# Editing a minibinder against a Coriobacteriales DNA alkylation repair protein

The target was a DNA alkylation repair protein from Coriobacteriales, or possibly one domain of it.

Target sequence: MNEEKDPNRTIDKLERLLPFVDSWAVSDSPAPKSFRKLSPERLKELSRKYMASWHEYTKRFGIFLLMHYPLPDHFRPGHLVWTKDADDGRYYVEMMVGWYVAEALVTQEQAALPFTEKKELPQKTKRIAIQKALDSRRISAAMKKHLRHIRTEL

Starting binder: SEEINRVVAELTAKYGPVSPMLIINIVIEVIDRMEADPSADVEKVAEKVLKKFGMSPDYARLILLLYEKFLETGQ

Predicted complex (target, then binder):
């Protein structure tokens, strides 16, 4: 019996189980451990596939993948556009888009800041992103002051 | 999936918000073990996997319901 798991077999099982996750009261946890063996390109592929899903939790998980694996090391400005386009107004999707943008404010400030200032995101999603960034210890005091100003204009 | 949602609501009331990815990881581990030993008692396998993940045995009903749904997807 092999202790190491083939990530492709894990993906197949995950995709058959995801549809049964309904609108639960959710907390976050990491993706399956075998996903660490996937290339950044494969993870971006899965993220994009899942973000195209009509299923709320699957779409949220797609954004989660993008945030946790490509965002720190393999970020591209188009990833913010992917998350913006995924935002369909459903609660768990909006929360995850807001978290993605807040994390991008930490690690990719120049690319992310316009999404809090322009009409790129729904007003509710902007409020979520700004609040999560304000709660973060990794955002500078100067940026927090700027974000508080933006929040007053929402 | 009405029963799944009812069981999730009961667990949420007792233990707080559910982590769907943690639950899915546990179900995948159960599936993998049952594939490796099809003669095993799936209820006992679920209990062992829950213990491995530091989860209450109260989650066993949810794990087994999802396992049953997974089997249905394989026809």
């Amino acid at each position: 019996m092999n202790e190491e798991k083939d990530p492709n077999r894990t993906i197949d099982k995950l995709e058959r189980l995801l549809p049964f996750v309904d609108s639960w009261a959710v907390s976050d946890s990491p993706a399956p451990k075998s996903f660490r063996k996937l290339s950044p390109e494969r993870l971006k592929e899965l993220s994009r596939k899942y973000m195209a899903s009509w299923h709320e939790y699957t779409k949220r998980f797609g954004i989660f993948l993008l945030m946790h694996y490509p965002l720190p090391d393999h970020f591209r400005p188009g990833h913010l556009v992917w998350t913006k386009d995924a935002d369909d107004g459903r609660y768990y999707v909006e929360m995850m888009v807001g978290w993605y943008v807040a994390e991008a404010l930490v690690t990719q400030e120049q690319a992310a800041l316009p999404f809090t200032e322009k009409k790129e995101l729904p007003q509710k999603t902007k409020r979520i992103a700004i609040q999560k960034a304000l709660d973060s210890r990794r955002i500078s005091a100067a940026m927090k002051k700027h974000l508080r100003h933006i929040r007053t204009e929402l | 999936s009405e029963e799944i949602n009812r069981v999730v609501a009961e667990l949420t009331a007792k233990y707080g918000p559910v982590s769907p990815m943690l639950i899915i990881n546990i179900v995948i581990e159960v599936i993998d073990r049952m594939e490796a030993d099809p003669s095993a008692d799936v209820e006992k396998v679920a209990e062992k996997v829950l213990k491995k993940f530091g989860m209450s045995p109260d989650y066993a009903r949810l794990i087994l319901l999802l396992y049953e749904k997974f089997l249905e997807t394989g026809q």

All structures and outcomes here were computed, and none was checked by experiment.

## I24V

The first mutant shortened the binder's Ile24, which lay in helix 2 against the target's Leu14, Leu17, Leu18 and Val21. The edit was predicted to weaken binding sharply. Of those partners, valine kept only Leu17, suggesting that isoleucine's extra carbon helped fill this hydrophobic patch.

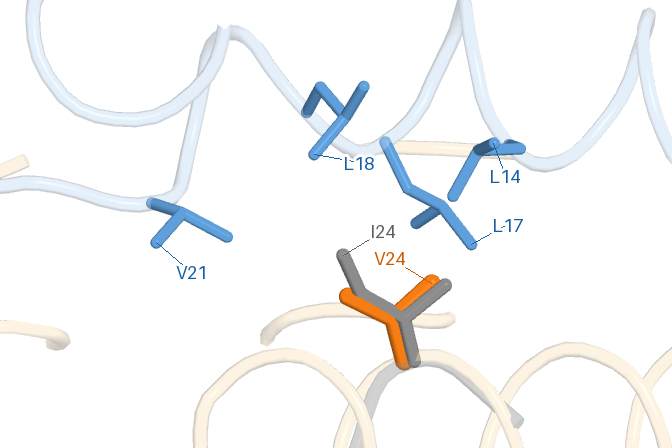
I24V with target Leu14, Leu17, Leu18 and Val21, showing the old side chain in gray, the new one in orange and target residues in blue. In every panel, a dashed line is a polar contact in that particular model; the text counts only contacts that most of the models share.

## V18I

In a binder loop, Val18 touched the target's Trp24 and made backbone hydrogen bonds with Ala25 and Ser27. With isoleucine there, the ranking hardly moved. Those contacts all survived, probably because backbone pairing works with either of these similar side chains.

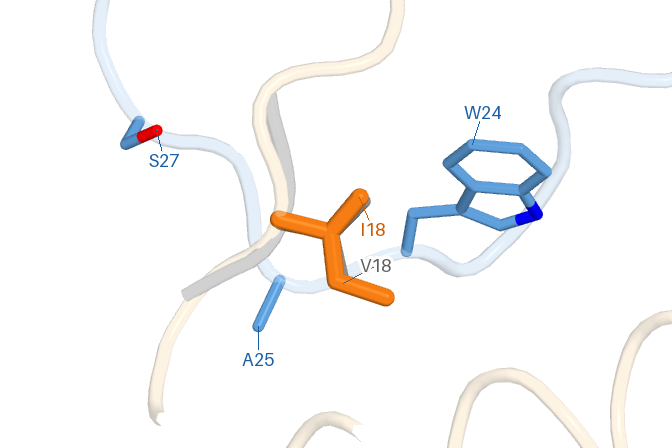
V18I with target Trp24, Ala25 and Ser27.

## K69P

Proline replaced Lys69, a helix 4 residue resting on the target's Phe20. This mutant ranked about level with the starting design. Proline still reached Phe20, so lysine's charge seemed dispensable, although the binder's Phe70 lost its backbone hydrogen bond to target Arg16.

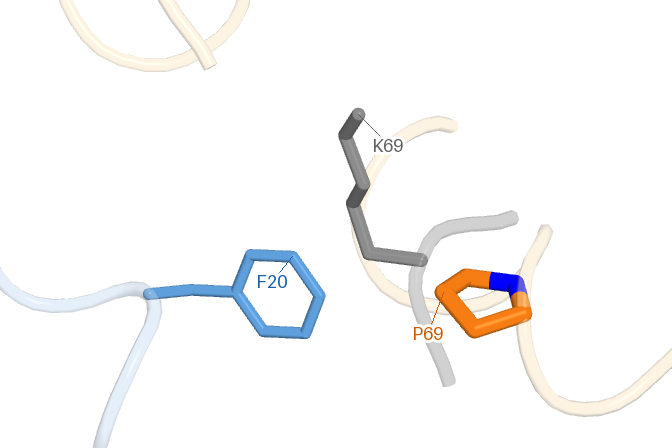
K69P with target Phe20.

## V8M and A60R

Two binder residues changed together: Val8, in helix 1 against the target's Trp24, and Ala60, in helix 4 without a steady target contact. The pair was predicted to strengthen binding greatly, and this mutant became the current lead.

Met8 stayed on Trp24, while Arg60 found no lasting partner on the target. The binder's Ser19 gained contact with target Asp28 and a hydrogen bond to the backbone of Ser29. Flexible methionine may fit the tryptophan ring better, but neither edit was tried alone, so the credit stays with the pair.

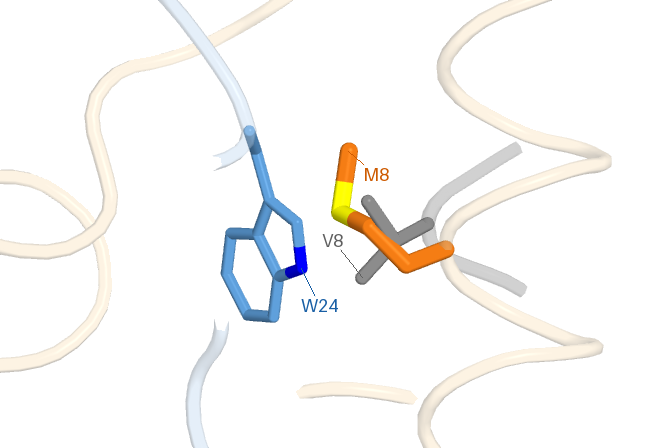
V8M with target Trp24.

## S19T

The next edit added a methyl group to the binder's loop residue Ser19, beside the target's Asp28 and Ser29. Predicted binding was essentially unchanged. Threonine still touched Asp28 and hydrogen-bonded to Ser29, so either small hydroxyl side chain appeared to serve.

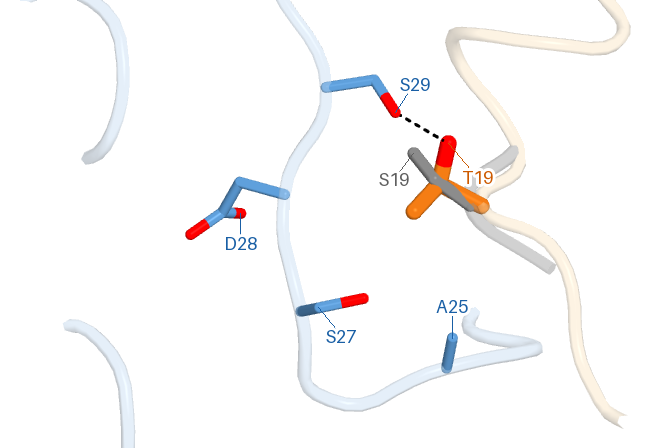
S19T with target Ala25, Ser27, Asp28 and Ser29.

## F70R

Phe70, in the binder's helix 4, leaned on the target's Lys13, Arg16 and Leu17, and its backbone hydrogen-bonded to Arg16. Swapping it for arginine sent the mutant far below the current lead. Arg70 only grazed Arg16, Leu17 and Phe20. The likely cost was losing a broad nonpolar face, perhaps compounded by placing positive charge near Lys13 and Arg16.

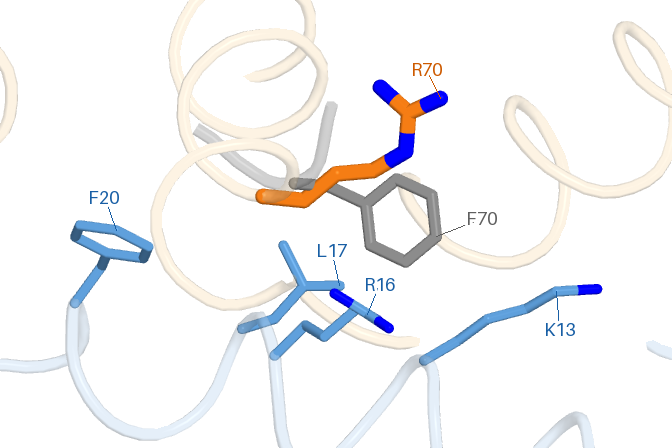
F70R with target Lys13, Arg16, Leu17 and Phe20.

## I24V alongside V8M and A60R

Valine was now tried at position 24 of the current lead, where isoleucine still met the target's Leu14, Leu17, Leu18 and Val21. Again the mutant ranked far lower. Valine merely brushed Leu14, Leu17 and Val21, which supported the idea that this patch needs the longer side chain.

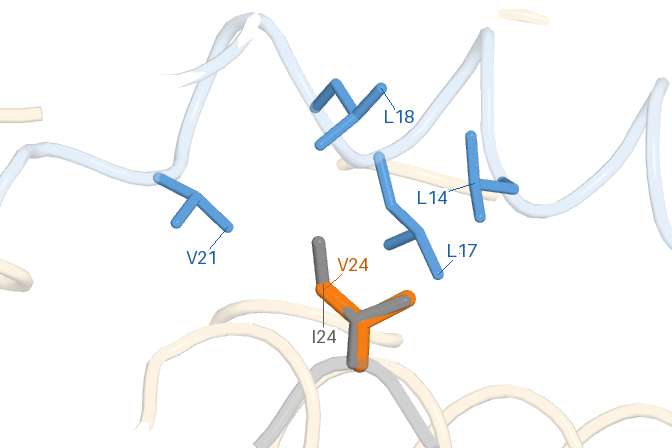
I24V with target Leu14, Leu17, Leu18 and Val21.

## M21V and I28W

This mutant shrank one helix 2 residue and enlarged another. Met21 had touched the target's Leu14, Ser29, Ala31, Tyr57 and Phe61, while Ile28 had met Lys13 and Leu14. Together the edits were predicted to destabilize the complex severely, and the binder could not be placed reliably. Lost reach at 21 or crowding at 28 could have been responsible.

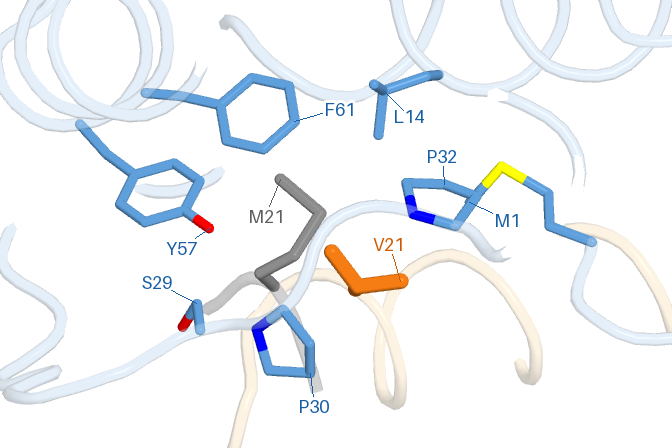
M21V with target Met1, Leu14, Ser29, Pro30, Pro32, Tyr57 and Phe61.

## P20W

Tryptophan took the place of the binder's Pro20, in helix 2 against the target's Val21, Trp24 and Tyr57. The result ranked much lower than the current lead. Trp20 reached Leu18 and Phe61 and kept Val21 and Trp24, but both it and the binder's Met21 lost touch with Tyr57. The bulky ring may have displaced its neighbors from a site that suited compact proline.

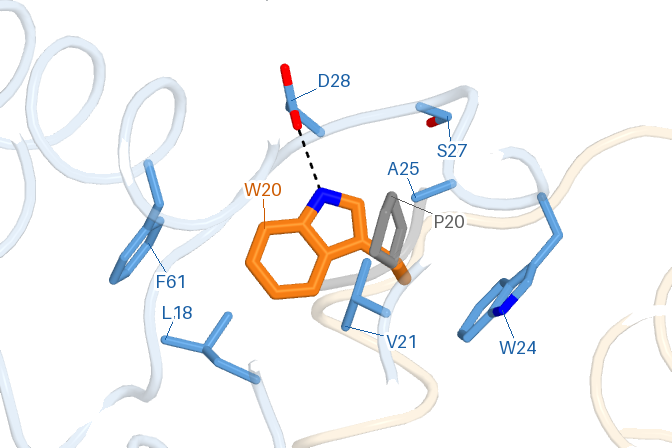
P20W with target Leu18, Val21, Trp24, Ala25, Ser27, Asp28 and Phe61.

## M21V

Here valine alone replaced the binder's Met21, which stretched among the target's Leu14, Ser29, Ala31, Tyr57 and Phe61. Predicted binding weakened substantially. Valine retained those partners except Leu14, and the binder's Asn25 lost its hydrogen bond to the backbone of target Pro30. Methionine's length probably mattered. Since this edit was costly by itself, the earlier double mutant said little about I28W.

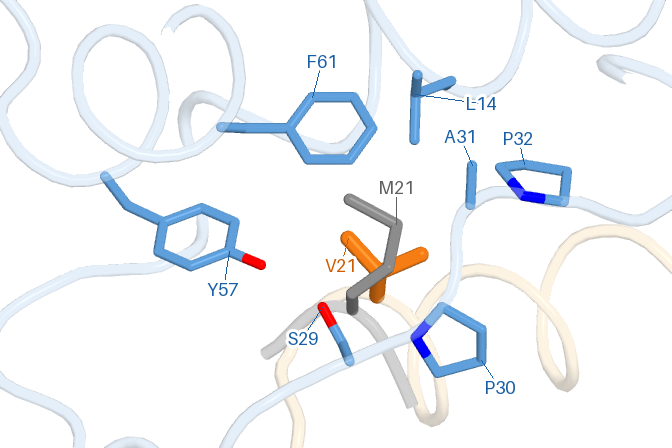
M21V with target Leu14, Ser29, Pro30, Ala31, Pro32, Tyr57 and Phe61.

## I28L

The binder's Ile28, next to the target's Lys13 and Leu14, became its isomer leucine. This edit was predicted to stabilize the complex, and it joined V8M and A60R in the current lead. Leu28 kept Lys13 and traded Leu14 for Leu17 and Pro32. Leucine branches farther from the backbone, which may have fitted this surface better, and it is also generally more comfortable in a helix.

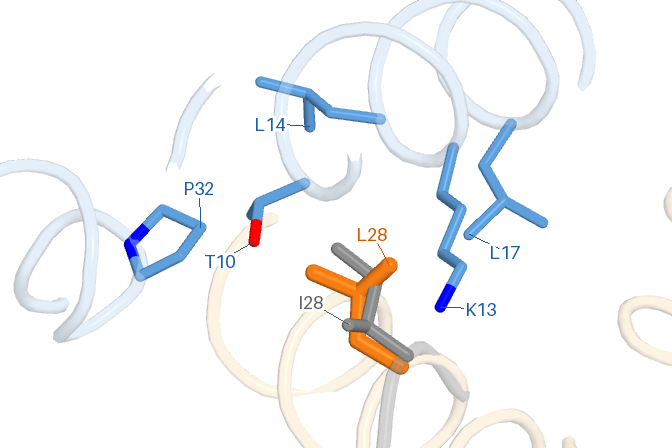
I28L with target Thr10, Lys13, Leu14, Leu17 and Pro32.

## L28F and E35R

Both edits fell in helix 2, where Leu28 touched the target's Lys13, Leu17 and Pro32, and Glu35 formed salt bridges with Arg9 and Lys13. The mutant ranked far lower, with no dependable binding arrangement. Arginine would face like charges and phenylalanine might crowd its site, but the effects could not be separated.

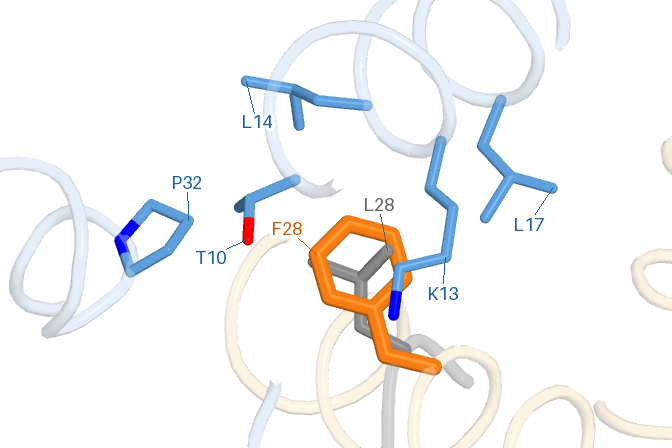
L28F with target Thr10, Lys13, Leu14, Leu17 and Pro32.

## L22Y

Leu22, in the binder's helix 2, made only glancing contact with the target's Ser29. Changing it to tyrosine left the ranking about where it was. The ring settled more fully against Ser29, but this apparently peripheral contact seemed to add little.

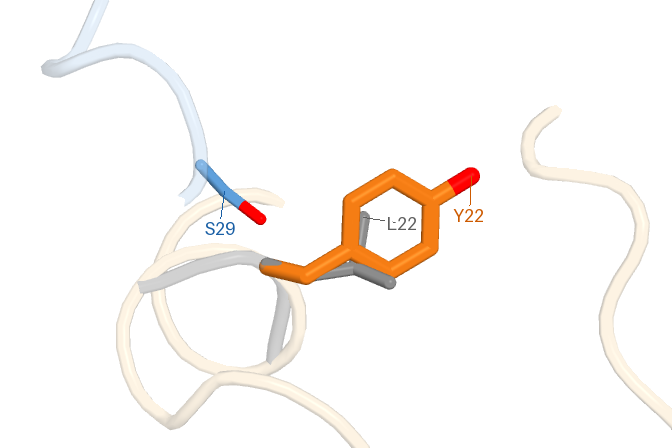
L22Y with target Ser29.

## F70V

This time valine replaced the binder's Phe70, the ring lying against the target's Lys13, Arg16 and Leu17. Binding was predicted to weaken. Val70 preserved the Leu17 contact and the backbone hydrogen bond to Arg16, but no longer nestled against Lys13 or Arg16. Together with F70R, this suggested that both size and nonpolar character count here.

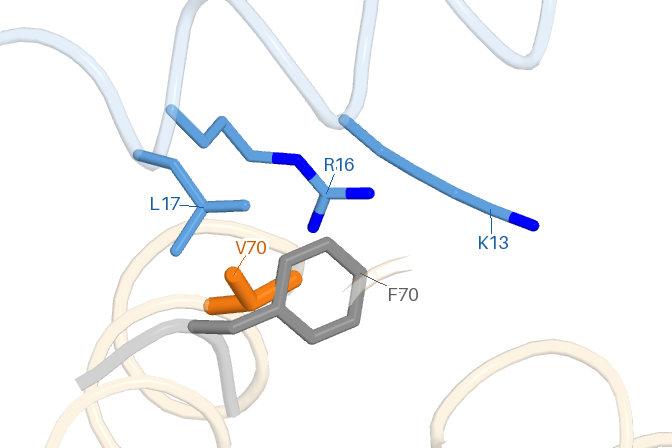
F70V with target Lys13, Arg16 and Leu17.

## L66S

Serine was substituted for Leu66, which sat in the binder's helix 4 against the target's Phe20. The predicted complex was strongly destabilized, and the binder's placement became uncertain. Losing leucine probably removed hydrophobic cover from Phe20 and may also have loosened the binder's own fold.

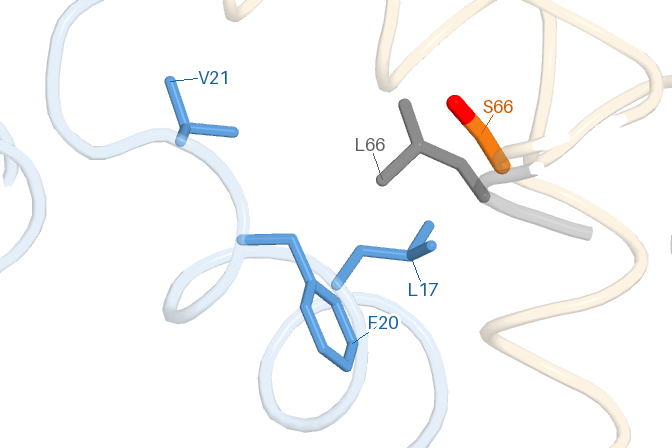
L66S with target Leu17, Phe20 and Val21.

## L22M and L66P

Methionine replaced the binder's Leu22, at the fringe of target Ser29, and proline replaced Leu66, beside target Phe20. This combination ranked far below the current lead and yielded no trustworthy arrangement of the complex. Proline was the likelier cause, since it can disrupt helices and position 66 had already proved sensitive, but neither edit was isolated.

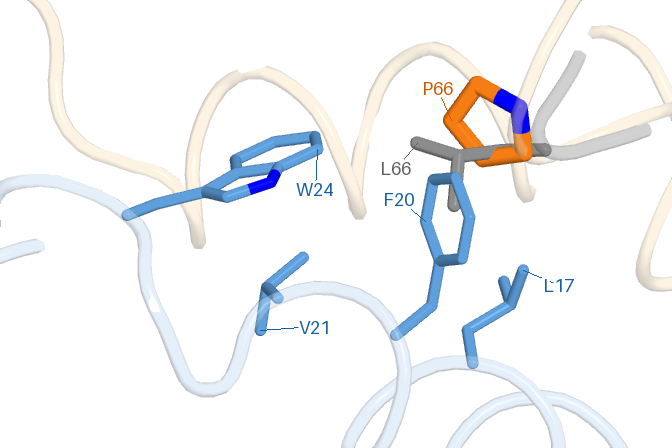
L66P with target Leu17, Phe20, Val21 and Trp24.

## The final design

The best design overall carried V8M, A60R and I28L. It ranked far above the start, and its interface was predicted with confidence.

Final sequence: SEEINRVMAELTAKYGPVSPMLIINIVLEVIDRMEADPSADVEKVAEKVLKKFGMSPDYRRLILLLYEKFLETGQ

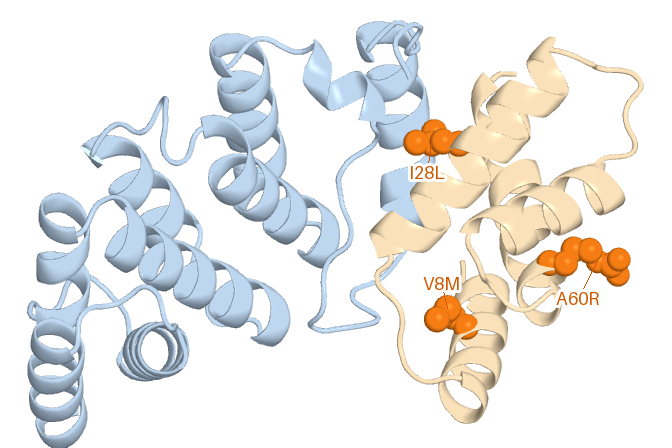
The final complex, with the target in pale blue, the binder in pale orange and side chains that differ from the start as orange spheres.

## What this target wants from a binder

The predictions favor closely fitted nonpolar side chains along the binder's helix 2: compact proline at 20, long methionine at 21, isoleucine at 24 and leucine at 28. Together these cover the target's hydrophobic surface around Leu14, Leu17, Leu18, Val21, Tyr57 and Phe61. In helix 4, they favor leucine at 66 against target Phe20 and phenylalanine at 70 against Lys13, Arg16 and Leu17.

Met8, on target Trp24, was favored in combination with Arg60. The binder's acidic Asp32 and Glu35 complement target Lys13, with Glu35 also reaching Arg9, though neither was tested alone. Binder positions 18, 19, 22 and 69 tolerated the single edits tried.

The predictions argue against shortening binder residues 21, 24 or 70, putting a bulky ring at 20, making 66 small and polar, or placing positive charge at 70. Aromatics at 28, arginine at 35 and proline at 66 also deserve caution, although each appeared only in a double mutant.